Varying an antibody Fv against a Gemella DUF3173 family protein

Let us begin with the surface our binder covers. The target is a DUF3173 family protein from Gemella, and the site combines helices and neighboring loops, offering hydrophobic side chains alongside exposed backbone. Every structure and binding effect here is a computed prediction, and none should be taken as an experimental result.

Here is the target: MITITYKDVMHLGFPKHTARSVIKQAKVQLVNRGYTIYENNRIGTVPKEIVEEILGLKFPIQEDIA

And here is the starting Fv: VH: QVQLVQSGAEVKKPGASVKVSCKASGYTFTNHQIHWVRQAPGQGLEWVGWIHPFFGIDFYAQKFRGRVTMTRDTSISTAYMELSRLRSDDTAVYYCARLLPSTTGYAGGFDPWGRGTLVTVSS VL: QAVLTQPPSVSGAPGQRVTISCTGSSSFIGMYYSVHWYQQLPGTAPKLLIYENNKRPSGVPDRFSGSKSGTSASLAITGLQAEDEADYYCQSRDSSTGAIVFGGGTQLTVL

The two are predicted to dock like this:
């Protein structure tokens, strides 16, 4: 998946307040990097890569190690 | 030279609080999570939680939720762990450790570690 | 609770090869399941020995190696030396809770 929401963060085991904070801070950083579309409060998705940076992990890929 | 320098040993009574500091140097402090790991005498390593210094986001092991608070001061590149309502089984060496860069594929291990801060809880 | 199980102790003579296993529950399956290894010499902080299953940080000799298959990982030490006498910990991330988990540790004795 290319973009993720706070619900995807919760599926990694994080509580809702942490998950929402991660999305909020990801949007702040994206605006700081010049992606001003993320100033829009109605946008609830962010690229997974910045969330992975914040959390220090990778989201699951389609093909798991057998 | 990448270093994490921790505050000195503490002796506390049950019910008190302790705040341990971890000062980073030799790298961009705000780019990496700081983890806290403790080790009771003669025991293994136990993860306490982490804070991301740039984002201010924290995450704690369930055992410590409600008793631990992790903070930082980015102006002095320092992370803090505060543990409240101390009891004798909180006696341990408390380490801080840097998470290796999240952009290297899979998440990295911890490098470096601080030297540890002994917290002794006794009456 | 996710658990990483290590043998409590292993031993070997100088020059021999030893292995230390690290076995996790199914919650360590998938891309979140990277295994890292730490060496802890007596009275010192842990030191990163192997990261991301099989990578060595600068300064770690190539006689230390790591591998992972399924829910199991292994640390191998060849050419065993007296200074290798230490505690060794594996560490991973529990994908179901996001928590960091350490194995219980393995005491290596060099005979």
């Amino acid at each position: 998946m290319i973009t993720i929401t706070y619900k995807d963060v919760m599926h990694l085991g994080f509580p809702k307040h942490t998950a929402r904070s991660v999305i909020k801070q990801a949007k702040v950083q994206l605006v700081n990097r010049g992606y001003t579309i993320y100033e829009n409060n109605r946008i609830g998705t962010v690229p997974k890569e910045i969330v992975e940076e914040i959390l220090g992990l990778k989201f699951p890929i389609q093909e798991d190690i057998a | 030279q990448v270093q994490l320098v921790q505050s000195g040993a503490e002796v506390k009574k049950p019910g008190a609080s302790v705040k341990v500091s971890c000062k980073a140097s030799g790298y961009t402090f705000t780019n990496h999570q700081i983890h806290w790991v403790r080790q009771a005498p003669g025991q293994g390593l136990e993860w306490v939680g982490w804070i991301h210094p740039f984002f201010g986001i924290d995450f704690y092991a369930q055992k410590f939720r409600g008793r631990v608070t992790m903070t930082r001061d980015t102006s002095i590149s320092t992370a803090y762990m505060e543990l409240s309502r101390l009891r004798s089984d909180d006696t341990a060496v408390y380490y801080c450790a840097r998470l290796l860069p999240s952009t290297t594929g899979y998440a990295g291990g911890f490098d470096p570690w601080g030297r540890g801060t002994l917290v002794t809880v006794s009456s | 609770q996710a658990v990483l199980t290590q043998p409590p102790s292993v031993s070997g003579a100088p020059g021999q090869r030893v292995t230390i296993s690290c076995t996790g529950s199914s919650s360590f399956i998938g891309m979140y399941y990277s295994v890292h290894w730490y060496q802890q010499l007596p009275g010192t902080a842990p030191k990163l020995l192997i990261y991301e299953n099989n990578k060595r940080p600068s300064g770690v000799p190539d006689r230390f190696s790591g591998s992972k298959s399924g829910t199991s990982a292994s640390l191998a030490i060849t050419g065993l030396q007296a200074e290798d006498e230490a505690d060794y910990y594996c560490q991973s991330r529990d994908s179901s809770t996001g928590a960091i988990v350490f194995g219980g540790g393995t005491q290596l004795t060099v005979l």

Numbering runs sequentially along each chain, without an antibody scheme. At the start, heavy-chain CDR-H2 lies across target Phe14, Pro15, Val22, Gln25, Gln29, Ile54 and Leu55. Heavy-chain Gln33 hydrogen-bonds to the target backbone, while the light chain reaches target Leu12, Gly56, Leu57 and Pro60. Each trial is built on, and compared with, the best design so far, which we call the working design.

1. We start with heavy-chain Phe59Arg/Gly105Leu. Phe59, in CDR-H2, rests against target Phe14 and Pro15, while Gly105, in CDR-H3, grazes target Lys58. The predicted effect on binding is unfavorable, so we keep the starting design. The variant cannot be placed reliably on the target. A charge facing a hydrophobic patch may be costly, but we cannot separate the two mutations.

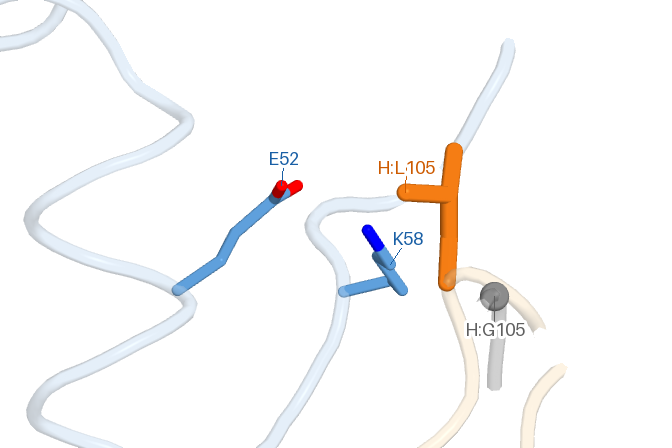
Heavy-chain Gly105Leu near target Glu52 and Lys58, with the old residue gray, the new one orange and the target's residues blue. In every panel, a dashed line is a polar contact in that particular model; only those that persist from model to model count as bonds in the text.

2. Next comes heavy-chain Phe59Ile/Ser102His. Phe59 again starts against target Phe14 and Pro15, and Ser102, in CDR-H3, just brushes target Lys58. Introduced into this binder, the pair is predicted to impair binding. Its contacts are uncertain. Both trials so far remove Phe59, which suggests that its ring matters, though neither isolates it.

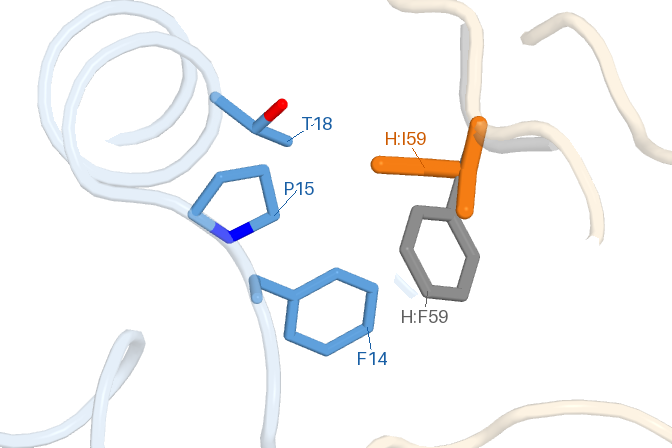
Heavy-chain Phe59Ile beside target Phe14, Pro15 and Thr18.

3. Now take heavy-chain Ser102Pro, replacing that same serine at the edge of target Lys58. Against the target, this makes for a far better predicted binder, and it becomes the working design. Proline settles against Lys58. Its ring probably supplies a nonpolar surface for the lysine's hydrocarbon stem, and may also steady CDR-H3.

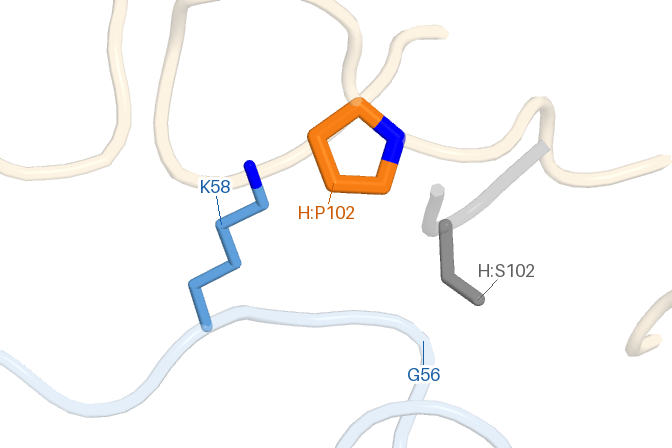
Heavy-chain Ser102Pro with target Gly56 and Lys58.

4. We pair heavy-chain Phe55His with light-chain Tyr32Ser. In the working design, Phe55 in CDR-H2 contacts target Gln25, Gln29 and Ile54, and Tyr32 in CDR-L1 contacts target Pro60 and Asp64. In this mutant, modelled binding is greatly diminished. Histidine keeps the same neighbors and adds a hydrogen bond to Gln29, but serine only skims Asp64. Light-chain Gly98 also loses its backbone hydrogen bond with target Leu12. Reduced hydrophobic surface at either position could be responsible.

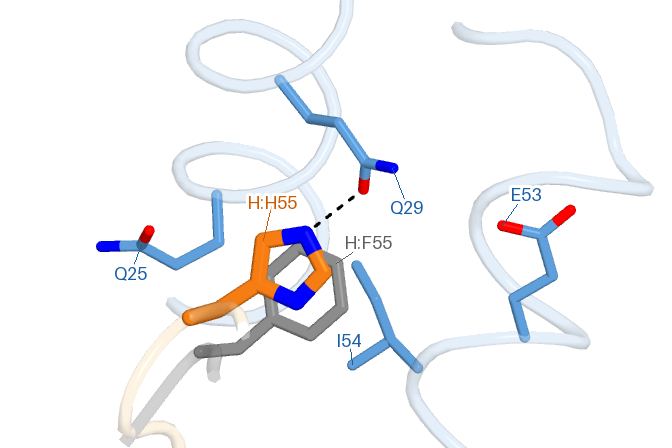
Heavy-chain Phe55His among target Gln25, Gln29, Glu53 and Ile54.

5. Heavy-chain Gln33Glu changes the CDR-H1 residue that hydrogen-bonds to the backbone of target Ile54 and Leu55. The substitution sharply reduces predicted affinity. No dependable pose emerges, but chemistry suggests a reason: glutamine's amide can donate hydrogen bonds to backbone carbonyls, whereas charged glutamate, despite its similar shape, cannot.

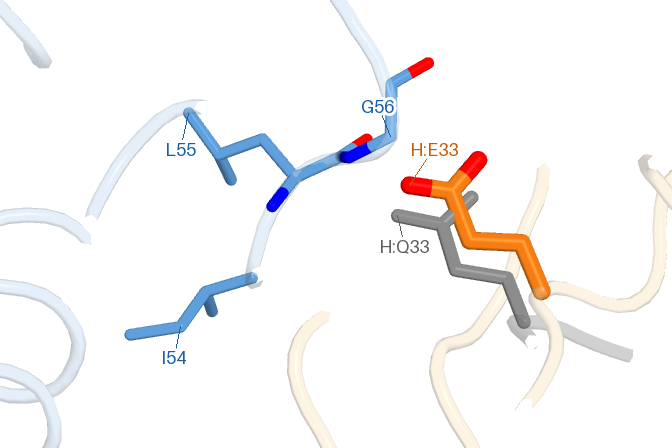
Heavy-chain Gln33Glu next to target Ile54, Leu55 and Gly56.

6. With heavy-chain Trp50Met, we replace a CDR-H2 ring lying against target Phe14 and Leu55. The variant is expected to bind far less tightly than the working design. Methionine finds no lasting contact, and heavy-chain Ile57 loses target Gln25. A slender, flexible side chain apparently cannot fill the space of the broad indole.

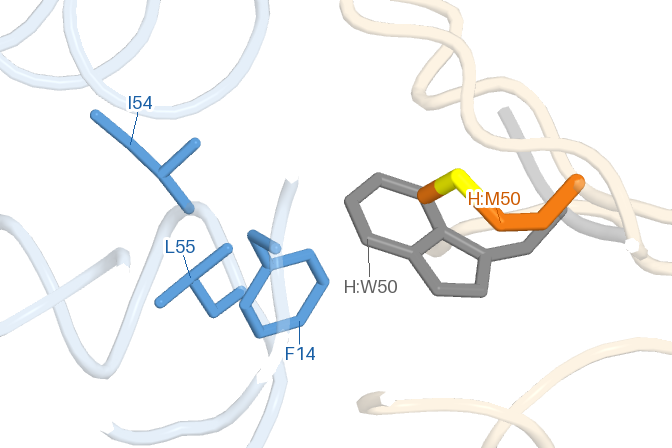
Heavy-chain Trp50Met with target Phe14, Ile54 and Leu55.

7. Consider heavy-chain Tyr106Trp, in CDR-H3. The tyrosine lies along target Lys58, shares a backbone hydrogen bond with it, and also hydrogen-bonds to target Asp64. The computed verdict on binding is strongly unfavorable. Tryptophan retains both Lys58 interactions and reaches target Pro60, but the Asp64 bond is gone. The tyrosine hydroxyl seems to be worth more here than extra ring surface.

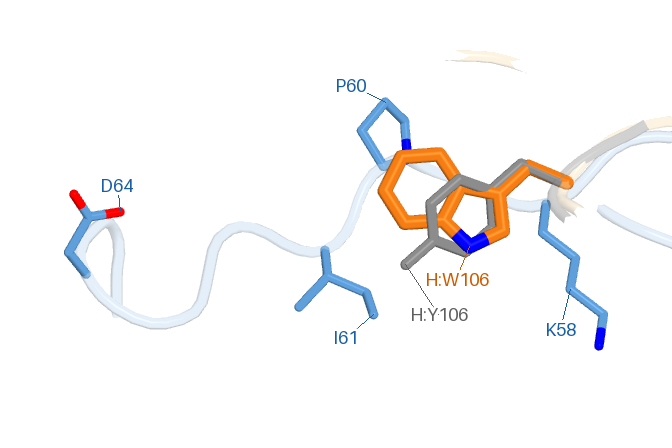
Heavy-chain Tyr106Trp alongside target Lys58, Pro60, Ile61 and Asp64.

8. Heavy-chain Asp58Gly alters a CDR-H2 residue that hardly reaches target Thr18. In this binder, the mutation severely impairs predicted binding. Glycine has no stable target contact, and the backbone bond between light-chain Gly98 and target Leu12 disappears. The local contacts do not explain so large an effect; perhaps glycine loosens the loop.

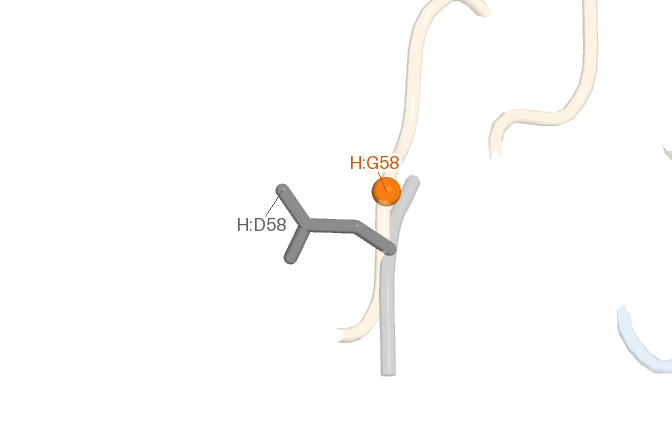
The site of heavy-chain Asp58Gly, with no target residue close enough to draw.

9. We return to heavy-chain Phe55His, now alone, where phenylalanine meets target Gln25, Gln29 and Ile54. This makes for a far worse binder in the prediction. The pose is unresolved, so we cannot count on the hydrogen bond seen in trial 4. This mutation is damaging by itself, probably because a smaller, more polar ring covers Ile54 less well.

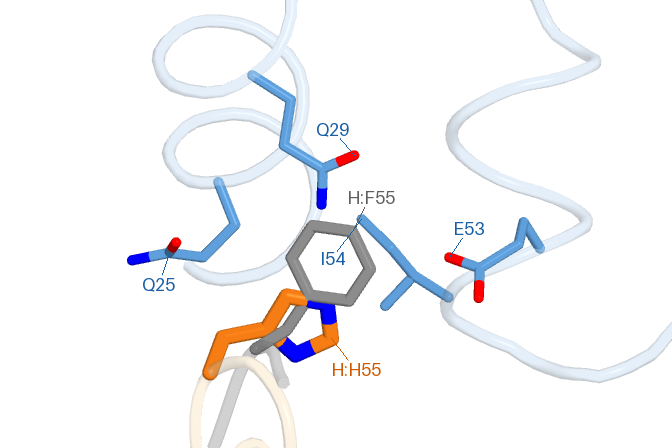
Heavy-chain Phe55His facing target Gln25, Gln29, Glu53 and Ile54.

10. Here heavy-chain Phe54His accompanies light-chain Arg93Glu. Phe54, in CDR-H2, leans on target Gln29, and Arg93, in CDR-L3, on target Leu57. The mutant's predicted binding is much diminished, and its placement is too uncertain to read contacts from. The more polar ring, the reversed charge, or both may account for that.

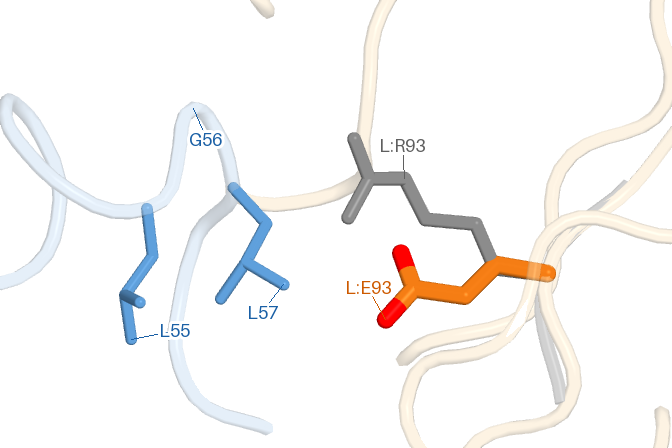
Light-chain Arg93Glu near target Leu55, Gly56 and Leu57.

11. Heavy-chain His52Ile replaces a CDR-H2 ring that sits against target Ile54. The substitution greatly reduces computed affinity, leaving no trustworthy pose. We might infer that shape matters more than hydrophobicity here, since branched isoleucine is a poor copy of a flat imidazole.

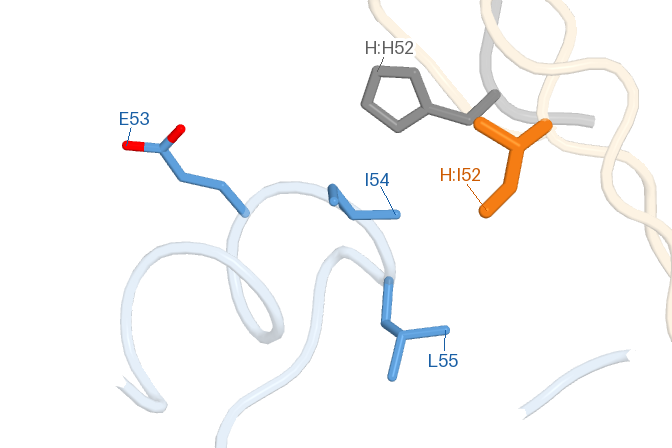
Heavy-chain His52Ile beside target Glu53, Ile54 and Leu55.

12. Now we try heavy-chain Ala107Tyr, in CDR-H3, where alanine makes glancing contact with target Gly56. The variant is predicted to bind more tightly than the working design, and takes its place. Tyrosine covers target Gly56 and Leu57, plausibly filling space that alanine leaves open. The surroundings shift too: light-chain Arg93 trades target Leu57 for a hydrogen bond to the backbone of target Leu12, light-chain Gly98 loses its own bond there, and heavy-chain Phe55 leaves target Gln25.

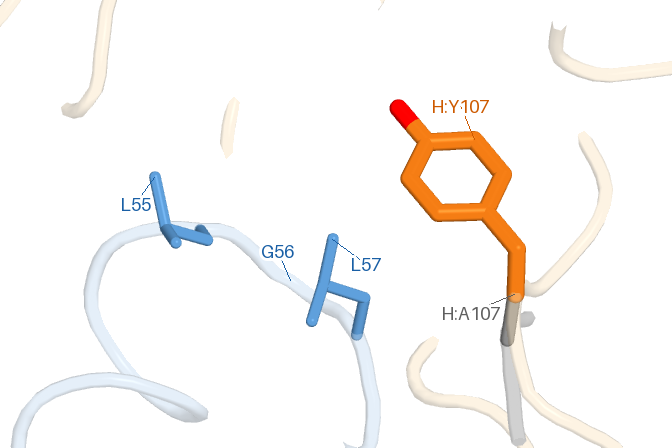
Heavy-chain Ala107Tyr with target Leu55, Gly56 and Leu57.

13. Light-chain Tyr32Ser now comes alone, replacing the ring that rests on target Pro60. For binding, the predicted call is strongly unfavorable. Serine makes no persistent contact, heavy-chain Trp50 loses target Phe14, and heavy-chain Tyr106 loses both its packing and its hydrogen bond with target Asp64. The light-chain ring may therefore help seat the wider interface.

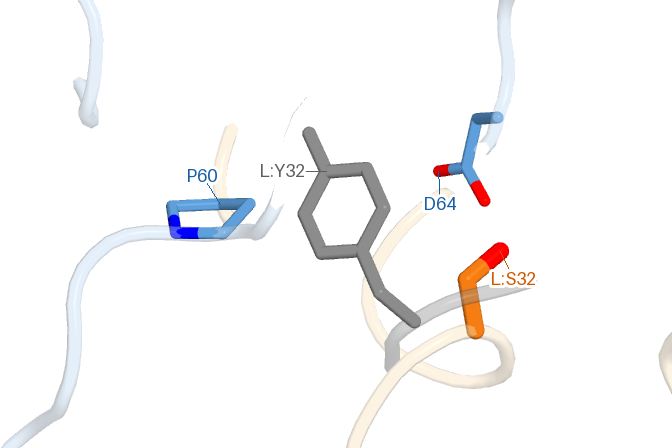
Light-chain Tyr32Ser near target Pro60 and Asp64.

14. In CDR-L3 we make light-chain Arg93Phe/Ala99Ser. Arg93 currently hydrogen-bonds to the backbone of target Leu12, while Ala99 has no regular target partner. Together, the mutations improve predicted binding, and both enter the working design. Phenylalanine nestles against target Phe14 and Leu57; serine remains unengaged. Light-chain Tyr33 gains contact with target Pro60 and a hydrogen bond to the target Lys58 backbone, and light-chain Ser95 meets target Leu12, although heavy-chain Trp50 loses Phe14. A ring suits this hydrophobic patch, but we cannot assign the gain to either mutation alone.

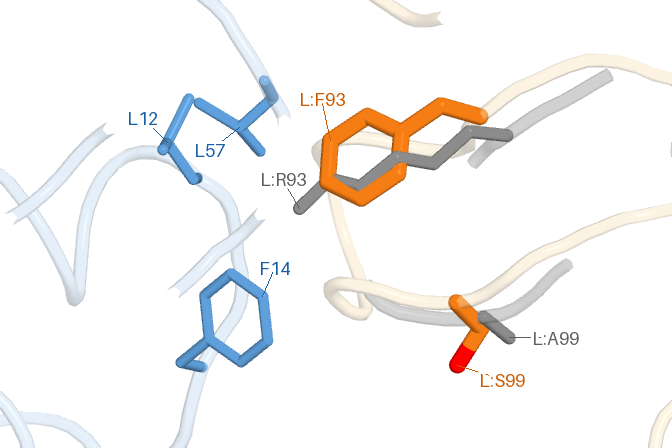
Light-chain Arg93Phe/Ala99Ser with target Leu12, Phe14 and Leu57.

15. Light-chain Met31Ser changes a CDR-L1 residue without any sustained target contact. The prediction is an essentially unchanged binder, and the working design keeps methionine. Serine does not engage the target either, which probably explains the indifference.

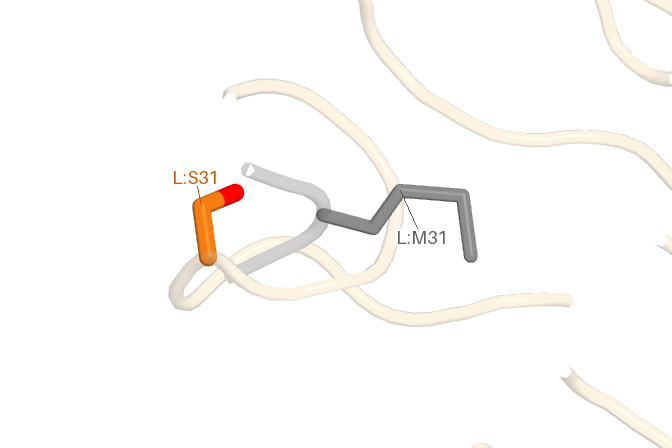
The site of light-chain Met31Ser, with no target residue close enough to draw.

16. Heavy-chain Ile57Tyr takes us back to CDR-H2, where isoleucine is tucked among target Ser21, Val22, Gln25 and Ile54. For this mutant, computed binding falls steeply. We have no reliable structure to inspect, but tyrosine may simply be too long for that space.

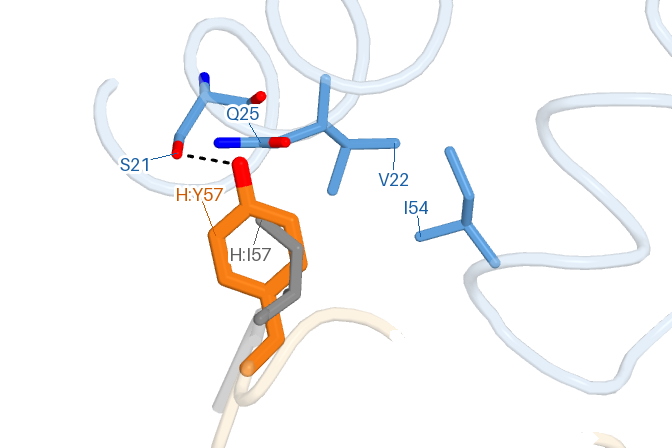
Heavy-chain Ile57Tyr among target Ser21, Val22, Gln25 and Ile54.

17. Heavy-chain Pro102Gly replaces the proline lying against target Lys58. The substitution strongly reduces expected affinity. Glycine only grazes Lys58, light-chain Tyr33 loses its hold on target Lys58 and Pro60, and light-chain Phe93 loses target Phe14. Both serine and glycine thus trail proline, consistent with a ring that provides contact and restrains the loop.

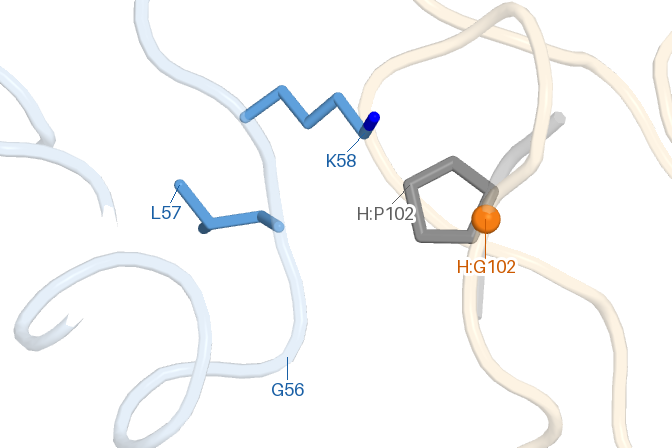
Heavy-chain Pro102Gly beside target Gly56, Leu57 and Lys58.

18. We combine heavy-chain Ile57Val with light-chain Phe93Trp. Ile57 contacts target Ser21, Val22, Gln25 and Ile54, and Phe93 contacts target Phe14 and Leu57. The variant is modelled to bind less tightly than the working design, which we keep. Valine retains only Gln25 and Ile54. Tryptophan adds target Leu12, but light-chain Ser95 loses that residue, and light-chain Tyr33 loses its bond to target Lys58. Underfilling at one site or crowding at the other could explain the result.

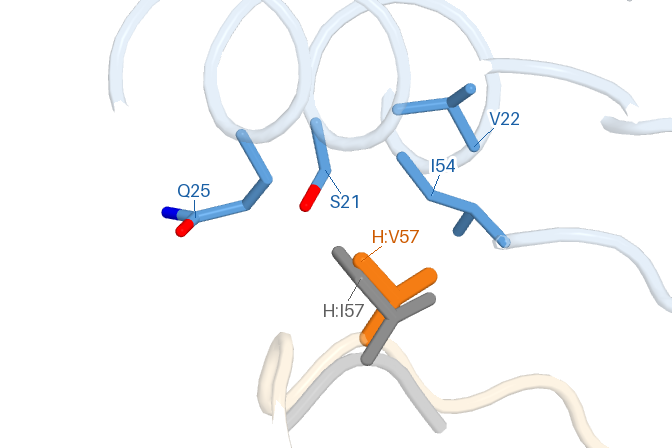
Heavy-chain Ile57Val with target Ser21, Val22, Gln25 and Ile54.

The best design overall carries heavy-chain Ser102Pro/Ala107Tyr and light-chain Arg93Phe/Ala99Ser. It is predicted to bind far better than the start, with a confidently modelled interface.

Here is its sequence: VH: QVQLVQSGAEVKKPGASVKVSCKASGYTFTNHQIHWVRQAPGQGLEWVGWIHPFFGIDFYAQKFRGRVTMTRDTSISTAYMELSRLRSDDTAVYYCARLLPPTTGYYGGFDPWGRGTLVTVSS VL: QAVLTQPPSVSGAPGQRVTISCTGSSSFIGMYYSVHWYQQLPGTAPKLLIYENNKRPSGVPDRFSGSKSGTSASLAITGLQAEDEADYYCQSFDSSTGSIVFGGGTQLTVL

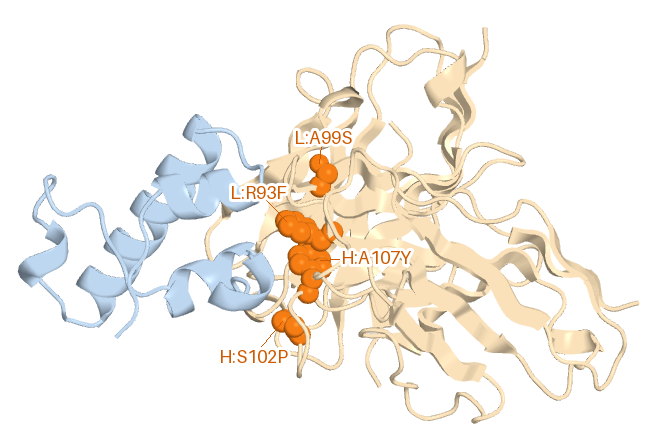
The whole final complex, with the target pale blue, the binder pale orange and the side chains that differ from the start as orange spheres.

So what does this target want? Over its helices and the adjoining Phe14 and Pro15, the predictions favor a closely fitted, largely aromatic heavy-chain surface: broad Trp50, flat His52, nonpolar Phe55 and compact Ile57. Heavy-chain Phe54 and Phe59 belong to that surface too, though their evidence comes only from paired mutations.

Along target Ile54 to Asp64, the predictions favor hydrogen-bond donors at heavy-chain Gln33 and Tyr106, a rigid heavy-chain Pro102, and aromatic cover from heavy-chain Tyr107 and light-chain Tyr32. They also favor light-chain Phe93, against target Phe14 and Leu57, as tested together with light-chain Ser99.

They argue against shrinking the contacting rings, putting an acid in place of the backbone-binding amide, or introducing glycine at heavy-chain positions 58 and 102. Nor is bulk enough, as heavy-chain Ile57Tyr and Tyr106Trp show. A larger side chain appears to help where there is room for it and where the important polar contacts survive.